Researcher: The surface this nanobody covers is a patch of strands and adjoining loops on UPF0235 protein DCP13_02070, from Candidatus Azambacteria.

The target sequence is: MIIIVNLHPGAKTEEIIHQGGHMLKIKVKAPAKRGLANKALMKLLARHFNIDAALIKIKQGRNRRNKILEIPDNHGAEFAG

The starting nanobody is: QLQLVESGGGLVQPGGSLRLSCEASGFILALYNNGWYRQAPGKQRELVAFIIEDGQPFYADSVKGRFTISRDNAKNTVYLQMNSLRPEDTAIYYCAAIGFPPGYPKSYWGKGTPVTVSS

The two are predicted to dock like this:
């Protein structure tokens, strides 16, 4: 399934906020350096969805705050309502 | 007062084309991330096409090369051009405006426009 992530690096806390339309606003503590915030994002999403981080694919926006990701389809219910 | 209104849906033959329109009222569409979603009977709503704020359009693999999303800021309208339509494209199509800017916490959704692709 496709999800949309609005990533906020350098935050004081880690946070996942559902915004509708399979969109997540995500705060990570890691800085906005290339790769570091993405690594923190993948770890956070892997824990949140209880999946292997290798199953999370960046489809678009690898170097941007707004990212399009693909995850396994068995998580659609976590976005319902 | 604040709404999205879809239009342009209908019945079309396989291989045909439709252009969906979504006009925003009461807010500036370009300040939001804009997208098209669809829901077929018995299935979950899925992303079809999306414009992230300042990024290039994204397309679901199932529609890539056949569908084009665009926005006309002067008309406060987002479009979905659907070419080479297939029966599996049959769904209710929803327009969405999903906010990222501070002070815009609300997302807006249209009521949907039905699209049926059949012989």
């Amino acid at each position: 399934m496709i999800i949309i992530v609005n990533l906020h690096p350098g935050a004081k806390t880690e946070e996942i906020i559902h915004q509708g339309g399979h969109m997540l606003k995500i705060k990570v503590k890691a800085p906005a350096k290339r790769g570091l915030a993405n690594k923190a994002l993948m770890k956070l999403l892997a824990r949140h969805f209880n999946i292997d981080a290798a199953l999370i694919k960046i489809k678009q926006g690898r170097n941007r705050r707004n990212k399009i990701l693909e995850i396994p389809d068995n998580h659609g219910a976590e976005f319902a309502g | 007062q604040l709404q999205l209104v879809e239009s342009g849906g209908g019945l079309v033959q396989p291989g045909g084309s439709l252009r969906l329109s979504c006009e925003a009222s009461g807010f500036i569409l370009a300040l939001y991330n804009n997208g098209w979603y669809r829901q077929a009977p018995g299935k979950q709503r899925e992303l079809v096409a999306f414009i992230i704020e300042d990024g290039q359009p994204f397309y679901a693999d199932s529609v890539k090369g056949r569908f084009t999303i665009s926005r006309d800021n002067a008309k406060n309208t987002v479009y979905l051009q659907m070419n080479s339509l297939r029966p599996e494209d049959t769904a209710i199509y929803y327009c969405a405006a999903i906010g990222f800017p501070p002070g815009y916490p609300k997302s807006y959704w249209g009521k949907g426009t039905p699209v049926t692709v059949s012989s």

Modeller: Both the complexes and the binding outcomes drawn from them are computed, not measured. Numbering runs sequentially along each chain, without an antibody scheme.

Researcher: What does F100G in CDR3 do?

Modeller: Predicted affinity rises, and this mutant becomes the parent sequence, the baseline for comparison. Binder Phe100 only grazes target Gln19, and glycine makes no lasting contact. The benefit may be indirect, since binder Glu53 gains a salt bridge to target Arg65, and binder Pro57 a backbone hydrogen bond to target Gln60.

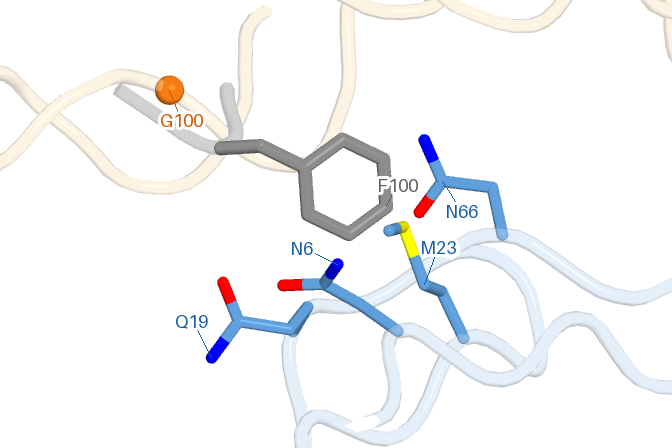
F100G near target Gln19 and Met23, with the old side chain gray, the new orange and target residues blue. In every panel, a dashed line is a polar contact in that particular model; the text follows the consensus of the predictions, so the two can differ.

Researcher: And G99R next door?

Modeller: It lowers predicted affinity. Arginine reaches target Asn6, Gln19 and Met23, where glycine hardly engages, but both newly gained polar contacts disappear, as does binder Ile98's contact with target Gln19. The added bulk may shift the binder.

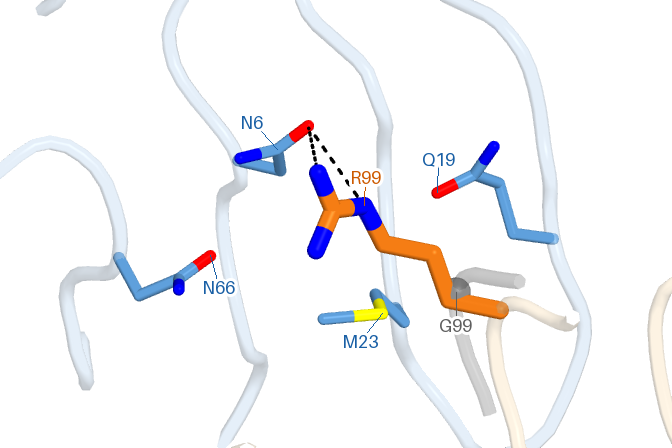
G99R with target Asn6, Gln19 and Met23.

Researcher: What about I98L, also in CDR3?

Modeller: Predicted affinity falls. Isoleucine lies against target Gln19, Gly20 and Met23, whereas leucine meets only Gly20 and Gly21. The two are equal in size, so branching seems to matter.

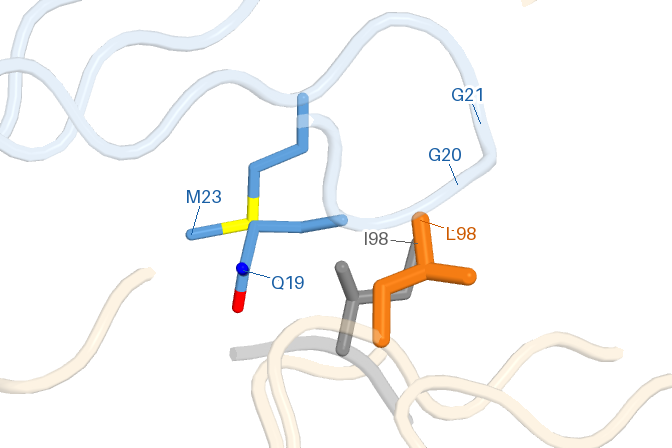
I98L with target Gln19, Gly20, Gly21 and Met23.

Researcher: How do F50W and F58D fare together in CDR2?

Modeller: Predicted affinity falls sharply, and no reliable complex emerges. The original rings cover target Ile2, Ile4, Gln60 and Ile68. Extra bulk or a charge could disrupt this largely hydrophobic patch, but their effects cannot be separated.

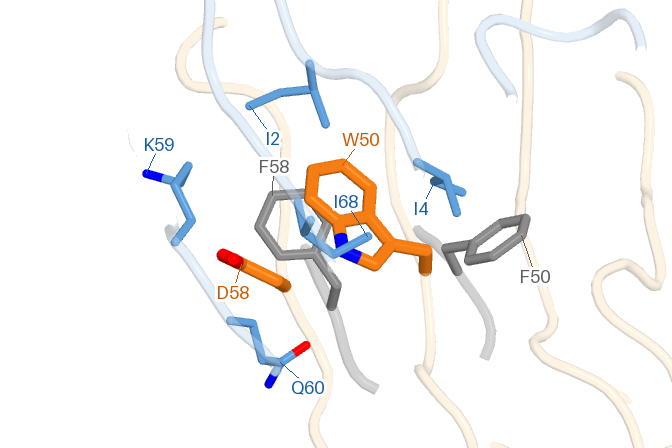
F50W and F58D with target Ile2, Ile4, Gln60 and Ile68.

Researcher: Suppose P57I in CDR2 joins P102G and K106Y in CDR3?

Modeller: Predicted affinity rises, and all three enter the parent sequence. Binder Tyr106 spans target Ile17 and Gln19, where lysine meets only Gln19. Binder position 57 keeps its backbone bond, and 102 still has no stable contact. Binder Asp54 also gains hydrogen bonds to target Arg64 and Asn66. No single mutation can take the credit.

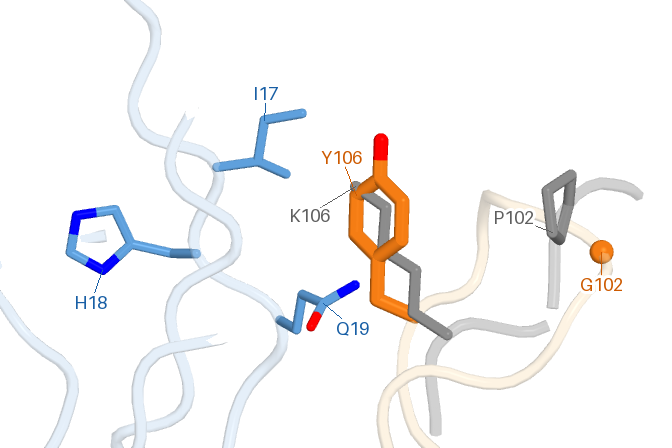
K106Y and P102G with target Ile17, His18 and Gln19.

Researcher: What happens with S107H in CDR3?

Modeller: There is a fall in predicted affinity. Serine hydrogen-bonds to the backbone of target Gln19, while histidine rests on target Gly20 instead. Binder Tyr106 also loses both its contacts, perhaps because the loop moves.

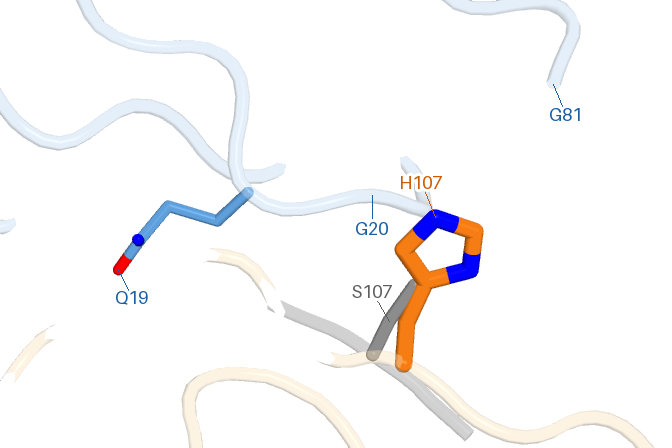
S107H with target Gln19 and Gly20.

Researcher: And I52F with F58Y in CDR2?

Modeller: The pair raises predicted affinity and joins the parent sequence. Binder Phe52 adds target Ile4 to isoleucine's partners, Asn66 and Ile68. Binder Tyr58 keeps target Ile2 and Ile68 and picks up Gln60. Fuller coverage of these strands plausibly helps, though neither mutation is isolated.

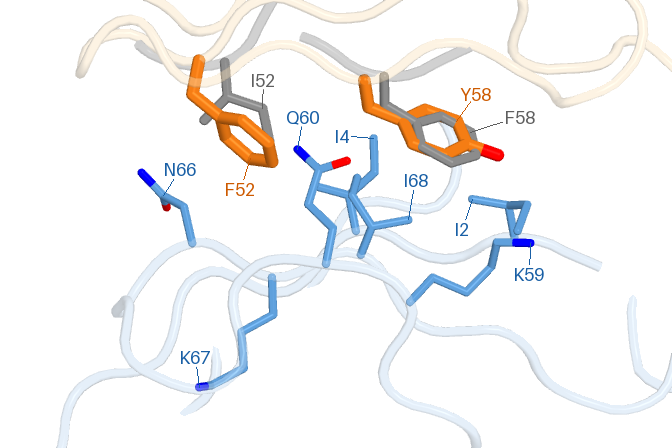
I52F and F58Y with target Ile2, Ile4, Gln60, Asn66 and Ile68.

Researcher: How about N33Q in CDR1 with Y58W?

Modeller: Predicted affinity falls steeply. Binder position 33 still touches target Met23, and tryptophan keeps tyrosine's partners. Elsewhere, binder Asp61 loses its salt bridge to target Lys59, but the contacts do not clearly explain so large a drop.

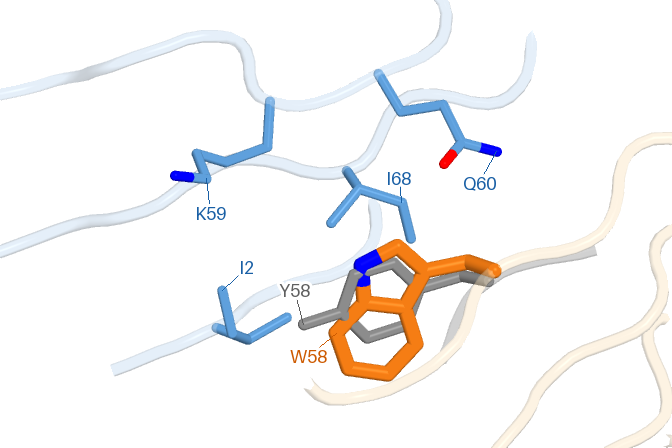
Y58W with target Ile2, Lys59, Gln60 and Ile68.

Researcher: What does Q56D do in CDR2?

Modeller: Predicted affinity holds about level, so the parent sequence stays. Glutamine hydrogen-bonds to target Gln60 and the Asn66 backbone. Aspartate trades these for a salt bridge to target Arg64, apparently an even exchange.

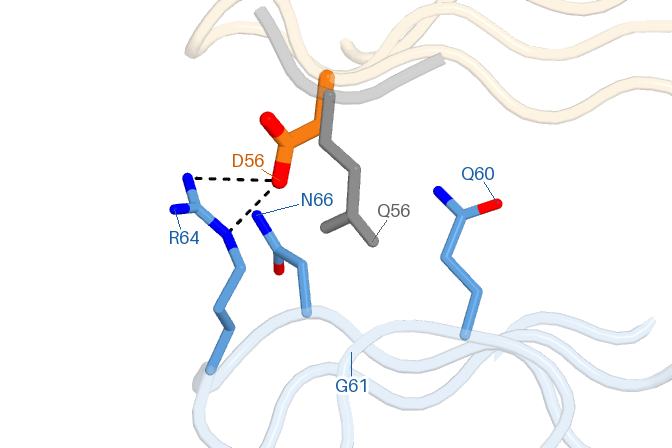
Q56D with target Gln60, Arg64 and Asn66.

Researcher: And F52I combined with S107N?

Modeller: This mutant shows a large fall in predicted affinity. Binder position 52 lets go of target Ile4. Asparagine preserves serine's bond to the target backbone, yet binder Tyr106 again loses target Ile17 and Gln19. Either mutation, or both, could be responsible.

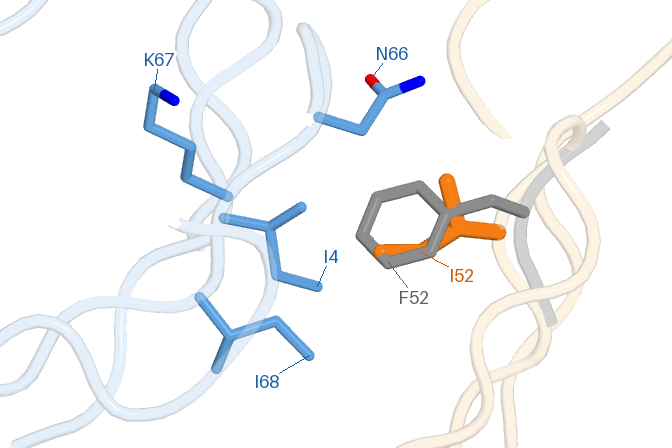
F52I with target Ile4, Asn66 and Ile68.

Researcher: What about Y58H alone?

Modeller: Predicted affinity falls. Histidine hydrogen-bonds to target Gln60 and still touches Ile68, but loses tyrosine's contact with target Ile2. A smaller, more polar ring probably covers these isoleucines less well.

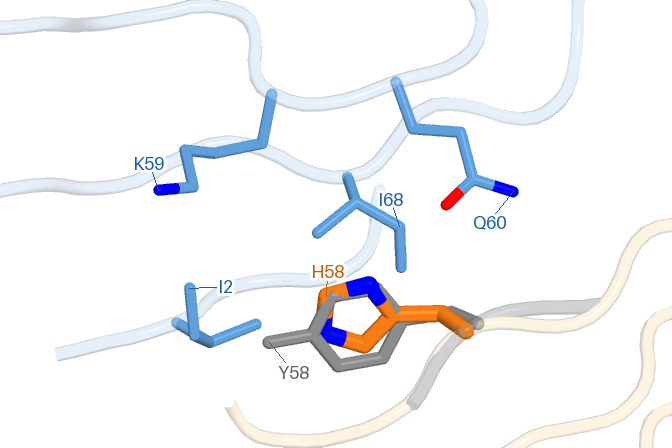
Y58H with target Ile2, Gln60 and Ile68.

Researcher: How does the mutant with F50S and F52E fare?

Modeller: Its predicted affinity falls a long way, with no dependable binding arrangement. Both rings that meet target Ile4 give way to polar side chains, which presumably suit that greasy surface poorly.

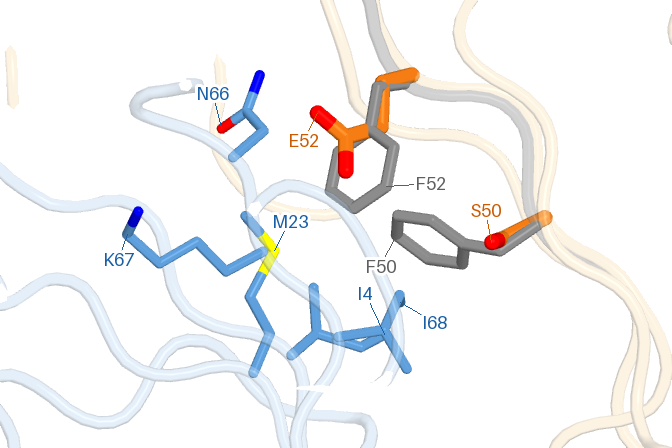
F50S and F52E, overlaid on the parent sequence's pose, with target Ile4, Asn66 and Ile68.

Researcher: And E53D in CDR2?

Modeller: Predicted affinity is essentially unchanged, and glutamate stays. The shorter aspartate loses the hydrogen bond to target Asn66, suggesting that this bond contributes little.

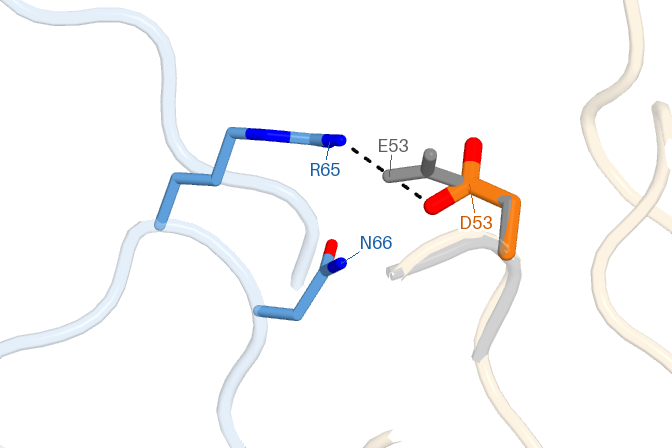
E53D with target Arg65 and Asn66.

Researcher: What does G99R do in the current parent sequence?

Modeller: Here predicted affinity falls sharply. Arginine presses against target Gln19, which glycine only brushes, but brings its positive charge near target Lys25. Binder Ser107 also loses its bond to the target backbone. Repulsion and crowding may both contribute.

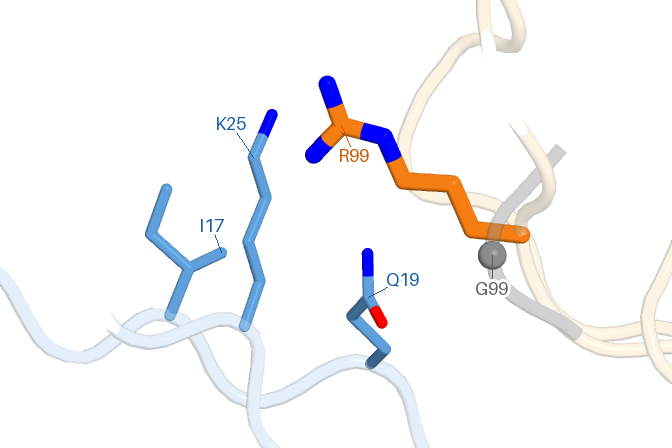
G99R with target Ile17, Gln19 and Lys25.

Researcher: What about F52D by itself?

Modeller: It lowers predicted affinity. Aspartate hydrogen-bonds to target Asn66 but gives up the ring's packing against Ile4, Asn66 and Ile68. New polar contacts elsewhere apparently cannot replace that coverage.

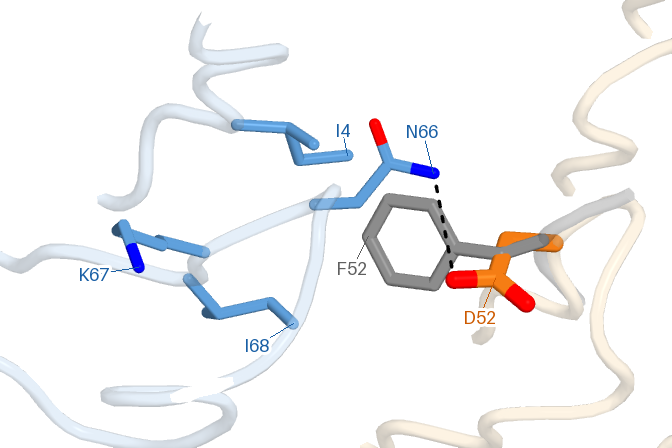
F52D with target Ile4, Asn66 and Ile68.

Researcher: And I57T?

Modeller: Predicted affinity stays about the same, and isoleucine is retained. Both residues bond to target Gln60 through their own backbone, which probably explains the tolerance.

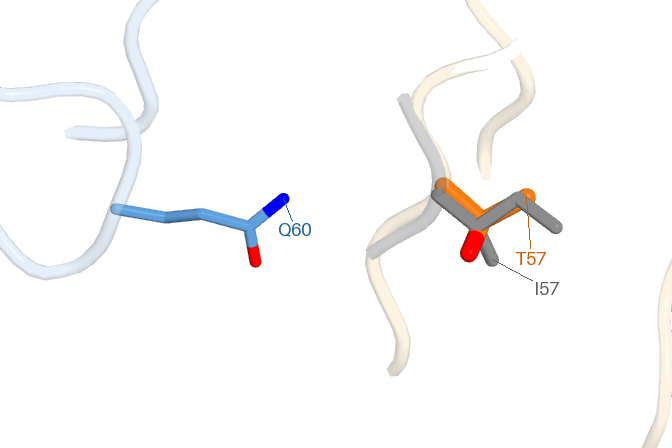
I57T with target Gln60.

Researcher: How do F52S and I98L fare together?

Modeller: A steep fall in predicted affinity follows. Serine scarcely reaches target Asn66 and loses the ring's contacts with Ile4 and Ile68, while leucine again misses target Gln19. The two losses may compound.

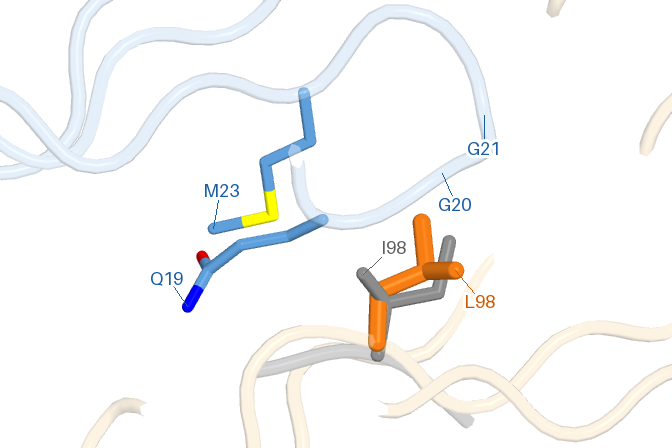
I98L with target Gln19, Gly20 and Met23.

Researcher: Which design is best overall?

Modeller: The one carrying I52F, P57I, F58Y, F100G, P102G and K106Y. Its predicted affinity is far above the starting nanobody's, and its interface is modelled with confidence.

Its sequence is: QLQLVESGGGLVQPGGSLRLSCEASGFILALYNNGWYRQAPGKQRELVAFIFEDGQIYYADSVKGRFTISRDNAKNTVYLQMNSLRPEDTAIYYCAAIGGPGGYPYSYWGKGTPVTVSS

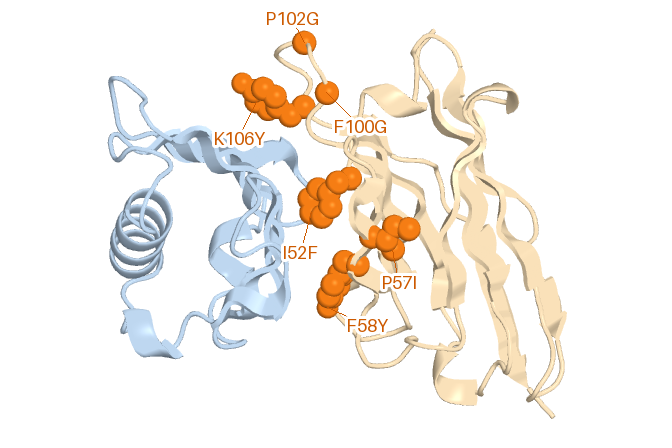
The final complex, with the target pale blue, the binder pale orange and side chains that differ from the start as orange spheres.

Researcher: So what does this target want from a binder?

Modeller: The predictions favor aromatic coverage of target Ile2, Ile4 and Ile68, supplied by binder Phe50, Phe52 and Tyr58. Around that core, binder Asp54 and Asp61 pair with target Arg64 and Lys59, and framework Tyr37 and Trp109 meet target Gly21, though none of these is tested by mutation. Along target Ile17 to Met23, the preferred CDR3 has branched Ile98, glycines at 99 and 100, aromatic Tyr106 and a small, hydrogen-bonding Ser107. Binder positions 53 and 56 tolerate aspartate, and 57 threonine.

The predictions argue against small polar or acidic replacements for the core rings, histidine at 58, leucine at 98, arginine at 99 and larger residues at 107. Tryptophan at 50 or 58 also looks unfavorable, although that evidence comes only from paired mutations.